# A Nanobody at a Strand of Acetolactate Synthase

A phenylalanine lies on a β-strand of acetolactate synthase from Rhodobacterales, offering a partner both an aromatic ring and a stretch of backbone. Neighbouring strands, loops and helices complete the site.

Target sequence: MSRGIRHTAALGGILCWIGAATAAGQEEALAAVPSGLTLALMDKRIEAQPDGSDWARFRFVAPALAEGVGYDVVEGDFAHLCHEVALPDLQDRGRAVAQVVISLSSKELGFGEIQPEIIQFFEAFRIENDRCIWEAF

Starting nanobody (VHH): EVQLVESGGGVVQPGGSLRLSCAASGFTFRHYMMYWYRQAAGIERELIATINSVFDPYYVDSVKGRFTISRDNSENTMYLQMNSLRAEDTGLYYCARRNPKNGKELYWGQGTLVTVSS

Predicted structure:
Amino acid sequence: MSRGIRHTAALGGILCWIGAATAAGQEEALAAVPSGLTLALMDKRIEAQPDGSDWARFRFVAPALAEGVGYDVVEGDFAHLCHEVALPDLQDRGRAVAQVVISLSSKELGFGEIQPEIIQFFEAFRIENDRCIWEAF
Amino acid sequence: EVQLVESGGGVVQPGGSLRLSCAASGFTFRHYMMYWYRQAAGIERELIATINSVFDPYYVDSVKGRFTISRDNSENTMYLQMNSLRAEDTGLYYCARRNPKNGKELYWGQGTLVTVSS
Repeated sequence: MSRGIRHTAALGGILCWIGAATAAGQEEALAAVPSGLTLALMDKRIEAQPDGSDWARFRFVAPALAEGVGYDVVEGDFAHLCHEVALPDLQDRGRAVAQVVISLSSKELGFGEIQPEIIQFFEAFRIENDRCIWEAF
Repeated sequence: EVQLVESGGGVVQPGGSLRLSCAASGFTFRHYMMYWYRQAAGIERELIATINSVFDPYYVDSVKGRFTISRDNSENTMYLQMNSLRAEDTGLYYCARRNPKNGKELYWGQGTLVTVSS
């Protein structure tokens, strides 16, 4: 890493917004979700769509969903995660997408896997001018 | 109160087609993942297809390529298009929504009967 260049810079700074800094920023954003619930990023993916656009999916685990926490409690978390986790990650990686899909599940599960007892909620955002626009009405 | 009402079942010959509907009320339909289950006589209900709120479908292997799940959020309705029906597709077809307080519980419709007669 880093370059060691002269100290090595690992350090830092501007410099060191590298992966470790990104991970720390994500942890802070997750801790700040409006619901106050514990969330963890399970997986993230970029998918090509038939119309030629790309979608990003950011998949999170929220164990409290299994304990009776309903959609209304976590409704505000979706926009927060899109703005504070997904967009910064995509910008840091130089990736442009037409949509971001945020999912919350009560337990980990593989992409595309269905276990009926695992509660899942999904919300989609269209990305315009570096903003998450909530698509579902 | 959550209500799910299936319709569109009937009697059809092998190789035929049916389209089932599930009309939903009592909740904000577009937020919820929706499920189709079926139950043959003497067997437990089995999951056959799902569709989430962003329109991703899922199918079990026995129906892939023959059945198509869809939803219309403006009509609060889910659909199951069933093509190339076989005798083993005979049964009661239920739509369902998950109970958010208990991941093992689903809210069920009354079911609609599909009979594939040879």

None of these binders has been made or assayed, and all structures and outcomes are predictions. Residues are numbered sequentially along each chain, not by an antibody convention. Each mutant is built on, and compared with, the best design so far, called the incumbent.

## 1. R30I and S53W

The binder's Arg30, in CDR1, grazes target Ala136 and Phe137, while its Ser53, in CDR2, hydrogen-bonds to the backbone of target Phe122. With both mutations, predicted engagement is greatly reduced, and the start remains the incumbent. No reliable pose emerges. Tryptophan may be too bulky beside the strand, but this mutant cannot separate the two changes.

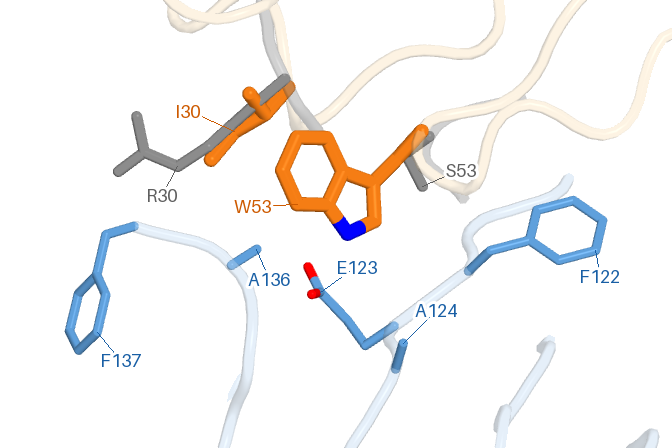
R30I and S53W laid onto the earlier pose near target Phe122, Ala136 and Phe137, with old side chains gray, new ones orange and target residues blue. Dashes in these pictures mark polar contacts in a single prediction; a bond that most other predictions lack is treated as absent in the text.

## 2. V54R

Val54 of CDR2 rests against target Val101, Phe122, Glu123 and Ala124. The mutant's modelled binding is judged far worse than the incumbent's, and valine stays. The complex has no dependable geometry, plausibly because a long, charged side chain suits this largely nonpolar patch poorly.

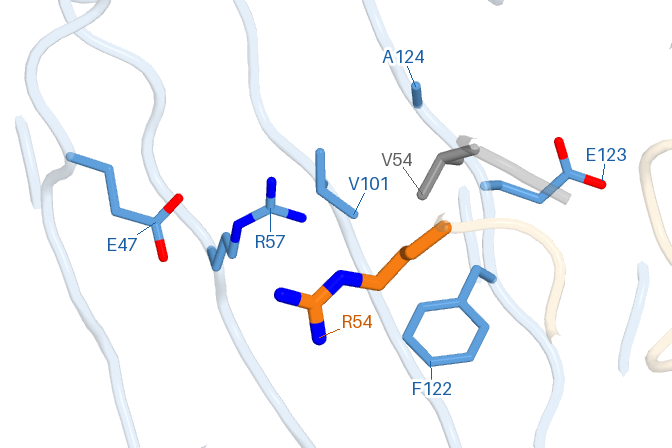
V54R with target Arg57, Val101, Phe122, Glu123 and Ala124.

## 3. S53K and D56I

In CDR2, Ser53 bonds to the backbone of target Phe122, and Asp56 forms a salt bridge with target Arg57. These mutations are predicted to be highly detrimental and are dropped. The binder cannot be placed with confidence. Isoleucine cannot form the salt bridge and lysine may crowd the strand, so either could be responsible.

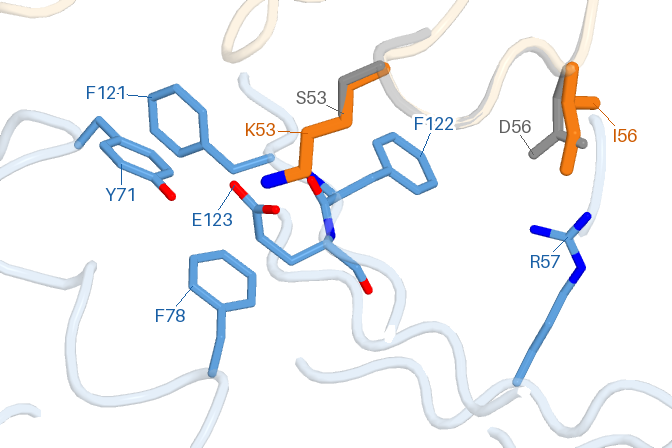
S53K and D56I laid onto the earlier pose, with target Arg57, Phe122 and Glu123.

## 4. P100T

Pro100 of CDR3 lightly brushes target Leu65, Gly68, Val69, Gly70 and Ile119. With threonine here, the target is expected to find the binder a tighter partner, and this mutant becomes the incumbent. Thr100 settles against target Ile119. Its methyl group suits an aliphatic neighbour, and removing the proline ring may let the loop adjust.

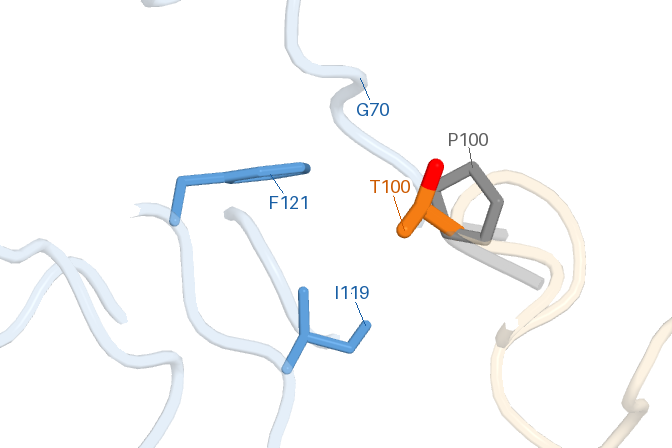
P100T with target Gly70, Ile119 and Phe121.

## 5. V54K

The incumbent's Val54 contacts target Phe122, Glu123 and Ala124. Computed binding by the lysine mutant trails far behind, so it is set aside. No trustworthy pose is found. As with arginine, the likely cost is forcing a long, charged group into a place that suits compact hydrocarbon.

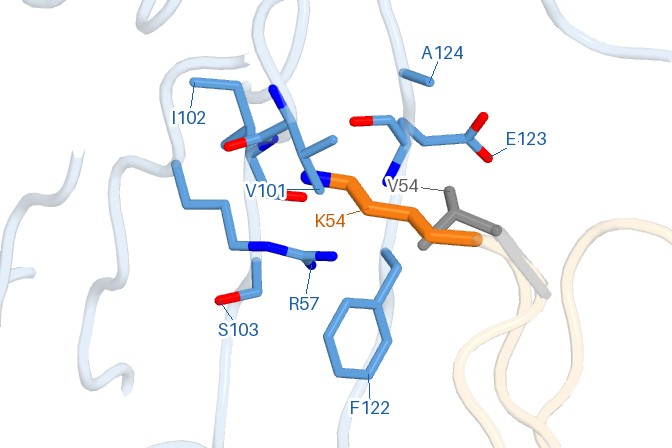
V54K laid onto the earlier pose, with target Val101, Phe122, Glu123 and Ala124.

## 6. S53R

Here the binder's Ser53, hydrogen-bonded to the backbone of target Phe122, changes alone. Predicted engagement falls sharply, and serine is retained. With no convincing pose, the reason is an inference: there is probably too little room for arginine so close to the target's main chain.

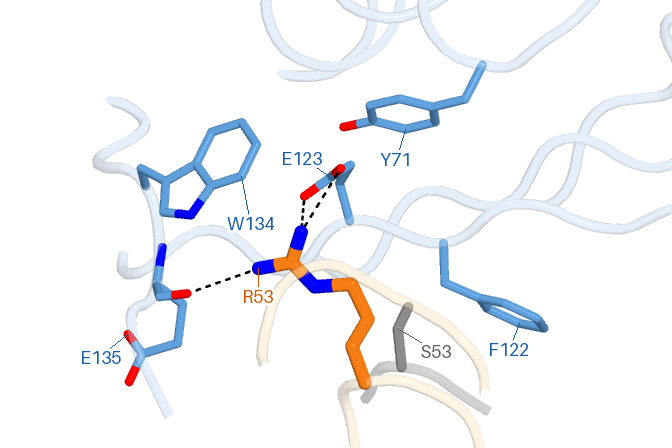
S53R with target Tyr71, Phe122, Glu123 and Glu135.

## 7. V54G and R98Q

The binder's Val54 lies along target Phe122 to Ala124. Its Arg98, in CDR3, hydrogen-bonds to the backbone of target Pro116 and leans on Glu117 and Ile119. Modelled binding is judged much worse for the double mutant, and the incumbent stands. The pose is unresolved. Glycine would give up valine's nonpolar contact, though glutamine may also contribute to the loss.

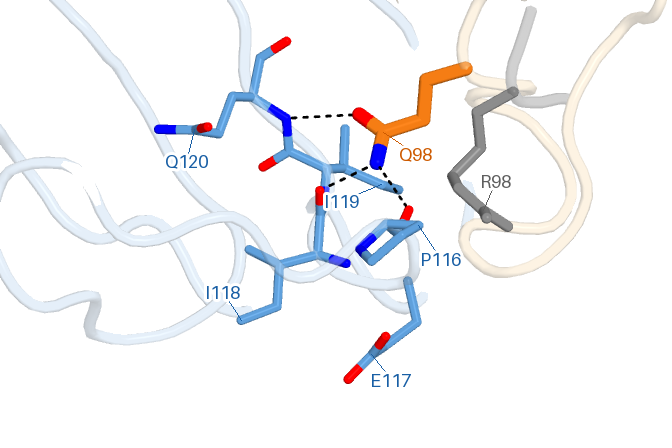
R98Q with target Pro116, Glu117 and Ile119.

## 8. G103P

Gly103 of CDR3 makes only glancing contact with target Ile119. The mutation is predicted to benefit binding and is carried forward. Pro103 meets target Ala66, Gly68 and Ile119, and the binder's His31 gains a hydrogen bond to target Tyr71. The ring supplies nonpolar surface that glycine lacks, and may also steady the loop in its bound shape.

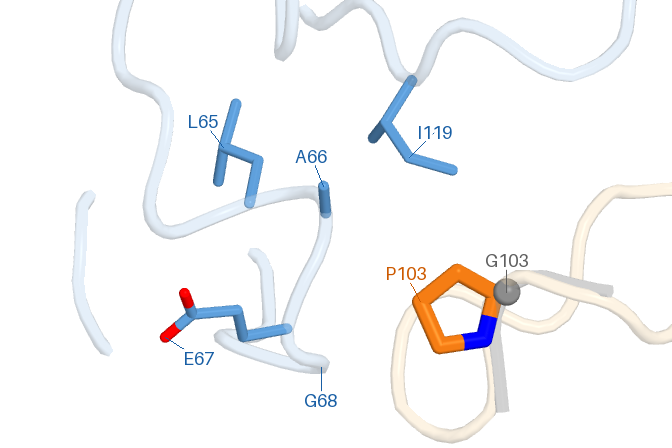
G103P with target Ala66, Gly68 and Ile119.

## 9. R98N and L106M

In CDR3, Arg98 bonds to the backbone of target Pro116 and touches Ile119, whereas the binder's Leu106 has no persistent target contact. The mutant is expected to be a tighter partner and takes over as incumbent.

Asn98 keeps arginine's contacts, and Met106 likewise finds no steady partner. Packing is lost between binder Leu47 and target Pro116, binder Thr100 and target Phe121, and binder Pro103 and target Gly68. The contacts do not explain the gain, and neither mutation can be credited alone.

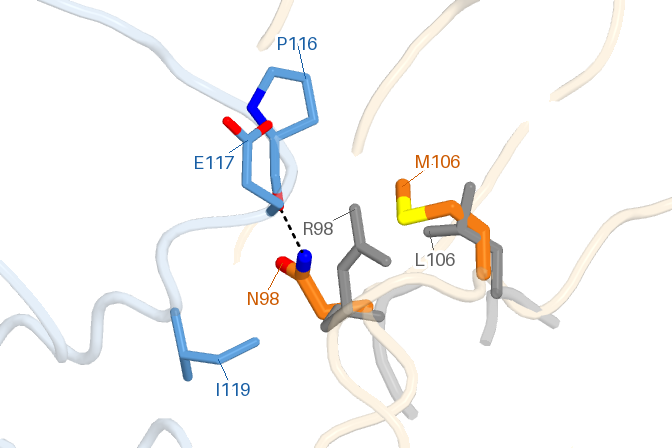
R98N and L106M with target Pro116, Glu117 and Ile119.

## 10. T50S

Thr50 of CDR2 just reaches target Ile114. Computed binding by the serine mutant resembles that of the incumbent, which is kept. Ser50 is equally peripheral, while binder Leu47 regains contact with target Pro116. Threonine's methyl group appears to matter little here.

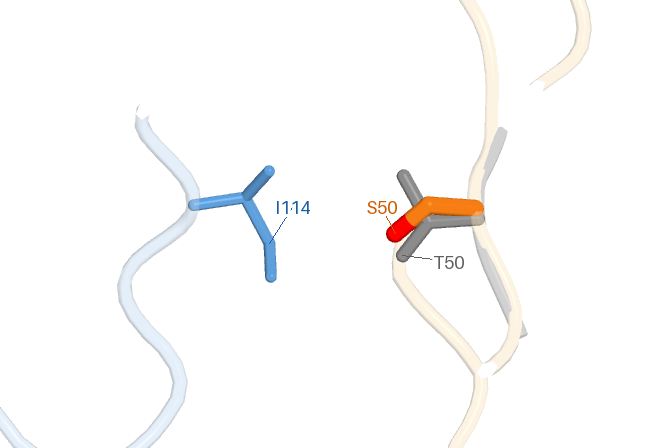
T50S with target Ile114.

## 11. V54I

The binder's Val54 sits against target Val101, Phe122, Glu123 and Ala124. Predicted engagement with isoleucine is comparable, so valine remains. Ile54 exchanges target Ala124 for Phe137, and binder Thr100 gains a main-chain hydrogen bond with the backbone of target Gly68. The patch seems to accept a slightly larger branched hydrocarbon without rewarding it.

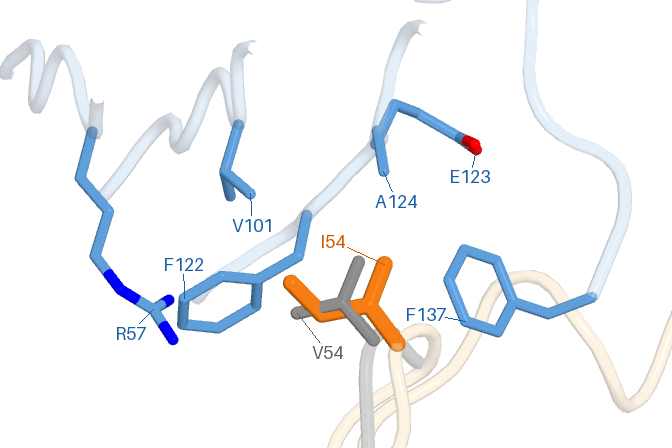
V54I with target Val101, Phe122, Glu123, Ala124 and Phe137.

## 12. S53K and T100R

The binder's Ser53 bonds to the backbone of target Phe122, and its Thr100 rests on target Ile119. This mutant's modelled binding is judged far worse, and neither mutation is kept.

Lys53 contacts target Phe122, Glu123 and Phe137, forming a salt bridge with Glu123. Arg100 meets target Gly70 and Phe121 and bonds backbone to backbone with Gly68. However, binder His31 loses a hydrogen bond to target Glu123, and binder Val54 parts from target Phe122 and Glu123. The new contacts apparently come at the expense of the existing fit, although each mutation's share is unknown.

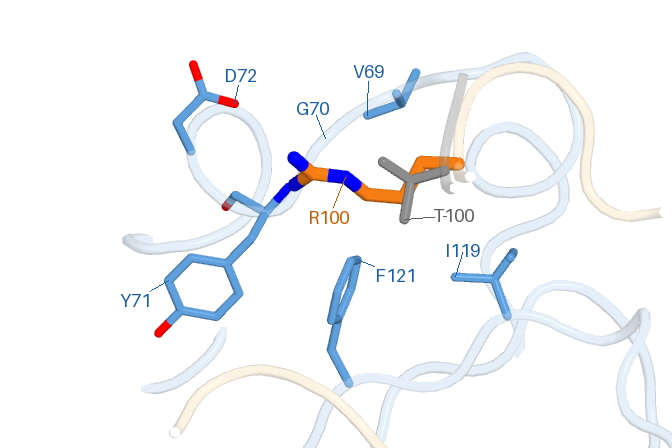
T100R with target Gly70, Ile119 and Phe121.

## 13. N52E

Asn52 of CDR2 lies against target Phe122. Glutamate is predicted to be severely detrimental, and the incumbent is unchanged. No credible pose results. A longer, charged side chain may be hard to accommodate beside the aromatic ring.

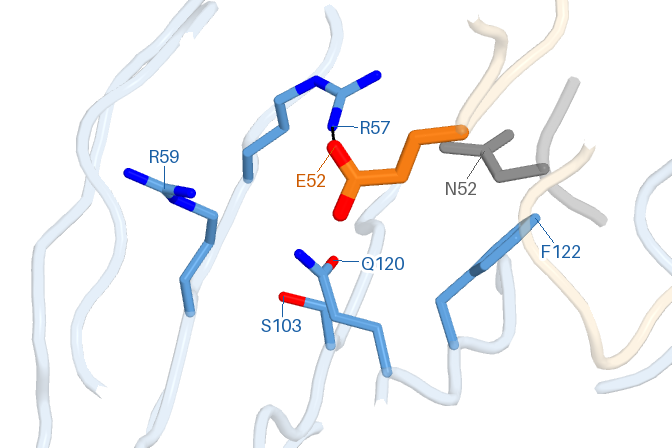
N52E with target Arg57, Arg59, Gln120 and Phe122.

## 14. S53G

This mutation removes the side chain of binder Ser53, the hydrogen-bond partner of the target's Phe122 backbone. The target is expected to find an essentially unchanged partner, and serine stays. Gly53 only skims target Phe137. Binder His31 loses its bond to target Glu123, while binder Thr50 closes on target Ile114. Small size evidently may count for more at position 53 than the hydrogen bond does.

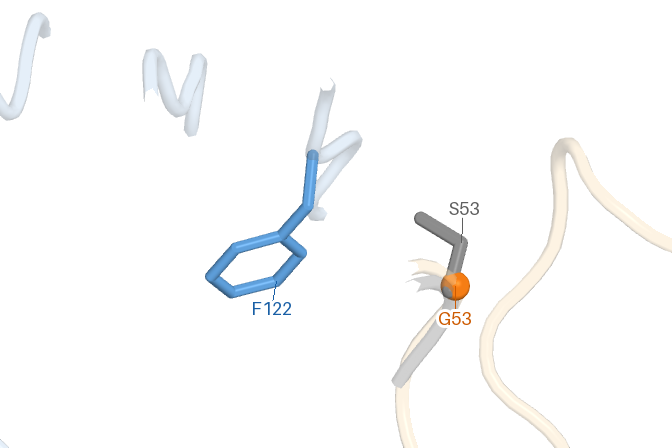
S53G with target Phe122.

## 15. S53W

Tryptophan now replaces binder Ser53, at the backbone of target Phe122, with no accompanying mutation. Computed binding falls far short of the incumbent's, and the mutant is discarded. Trp53 contacts target Phe122, Ala124 and Glu135 but lacks the backbone bond. Binder Arg30 and Thr100 gain contact with target Phe137 and Phe121, respectively, while binder Val54 loses target Glu123 and binder Phe55 loses target Phe137. The indole probably pushes its CDR2 neighbours out of place.

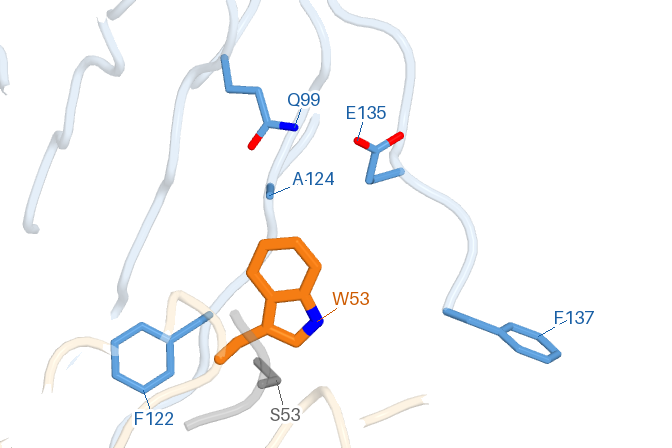
S53W with target Phe122, Ala124, Glu135 and Phe137.

## The best design and what the target asks of it

The best design is mutant 9, which carries R98N, P100T, G103P and L106M. It is predicted to bind far better than the start, with a confidently modelled interface.

Final sequence: EVQLVESGGGVVQPGGSLRLSCAASGFTFRHYMMYWYRQAAGIERELIATINSVFDPYYVDSVKGRFTISRDNSENTMYLQMNSLRAEDTGLYYCARNNTKNPKEMYWGQGTLVTVSS

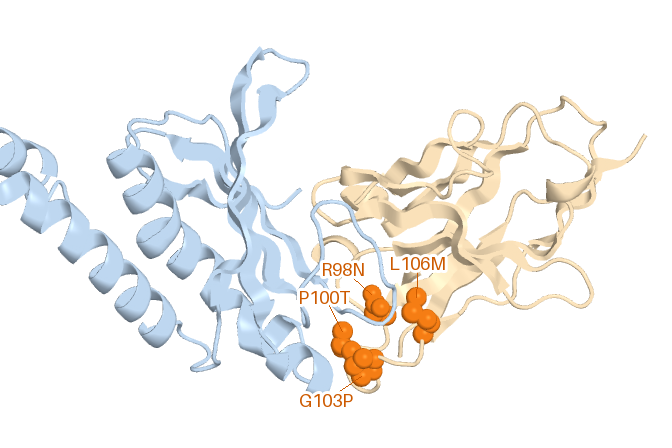
The whole final complex, with the target pale blue, the binder pale orange and side chains that differ from the start as orange spheres.

The predictions favor a compact CDR2 against the target's Phe122 strand: asparagine at binder position 52, serine or glycine at 53, and valine or isoleucine at 54. Around this core, binder Asp56 pairs with target Arg57, and binder His31 hydrogen-bonds to target Tyr71 and Glu123. The binder's aromatic Tyr32, Tyr35, Phe55 and Tyr58 cover target Phe121, Pro116, Phe137 and Ile114, respectively. None of these surrounding binder residues is varied alone.

The predicted gains all come from CDR3. Threonine at 100 and proline at 103 are favored against target Ile119, and Asn98, assessed only together with Met106, holds the backbone of target Pro116. The predictions argue against bulky side chains at 53, long positive ones at 54 and glutamate at 52, and against adding contacts that displace the existing fit.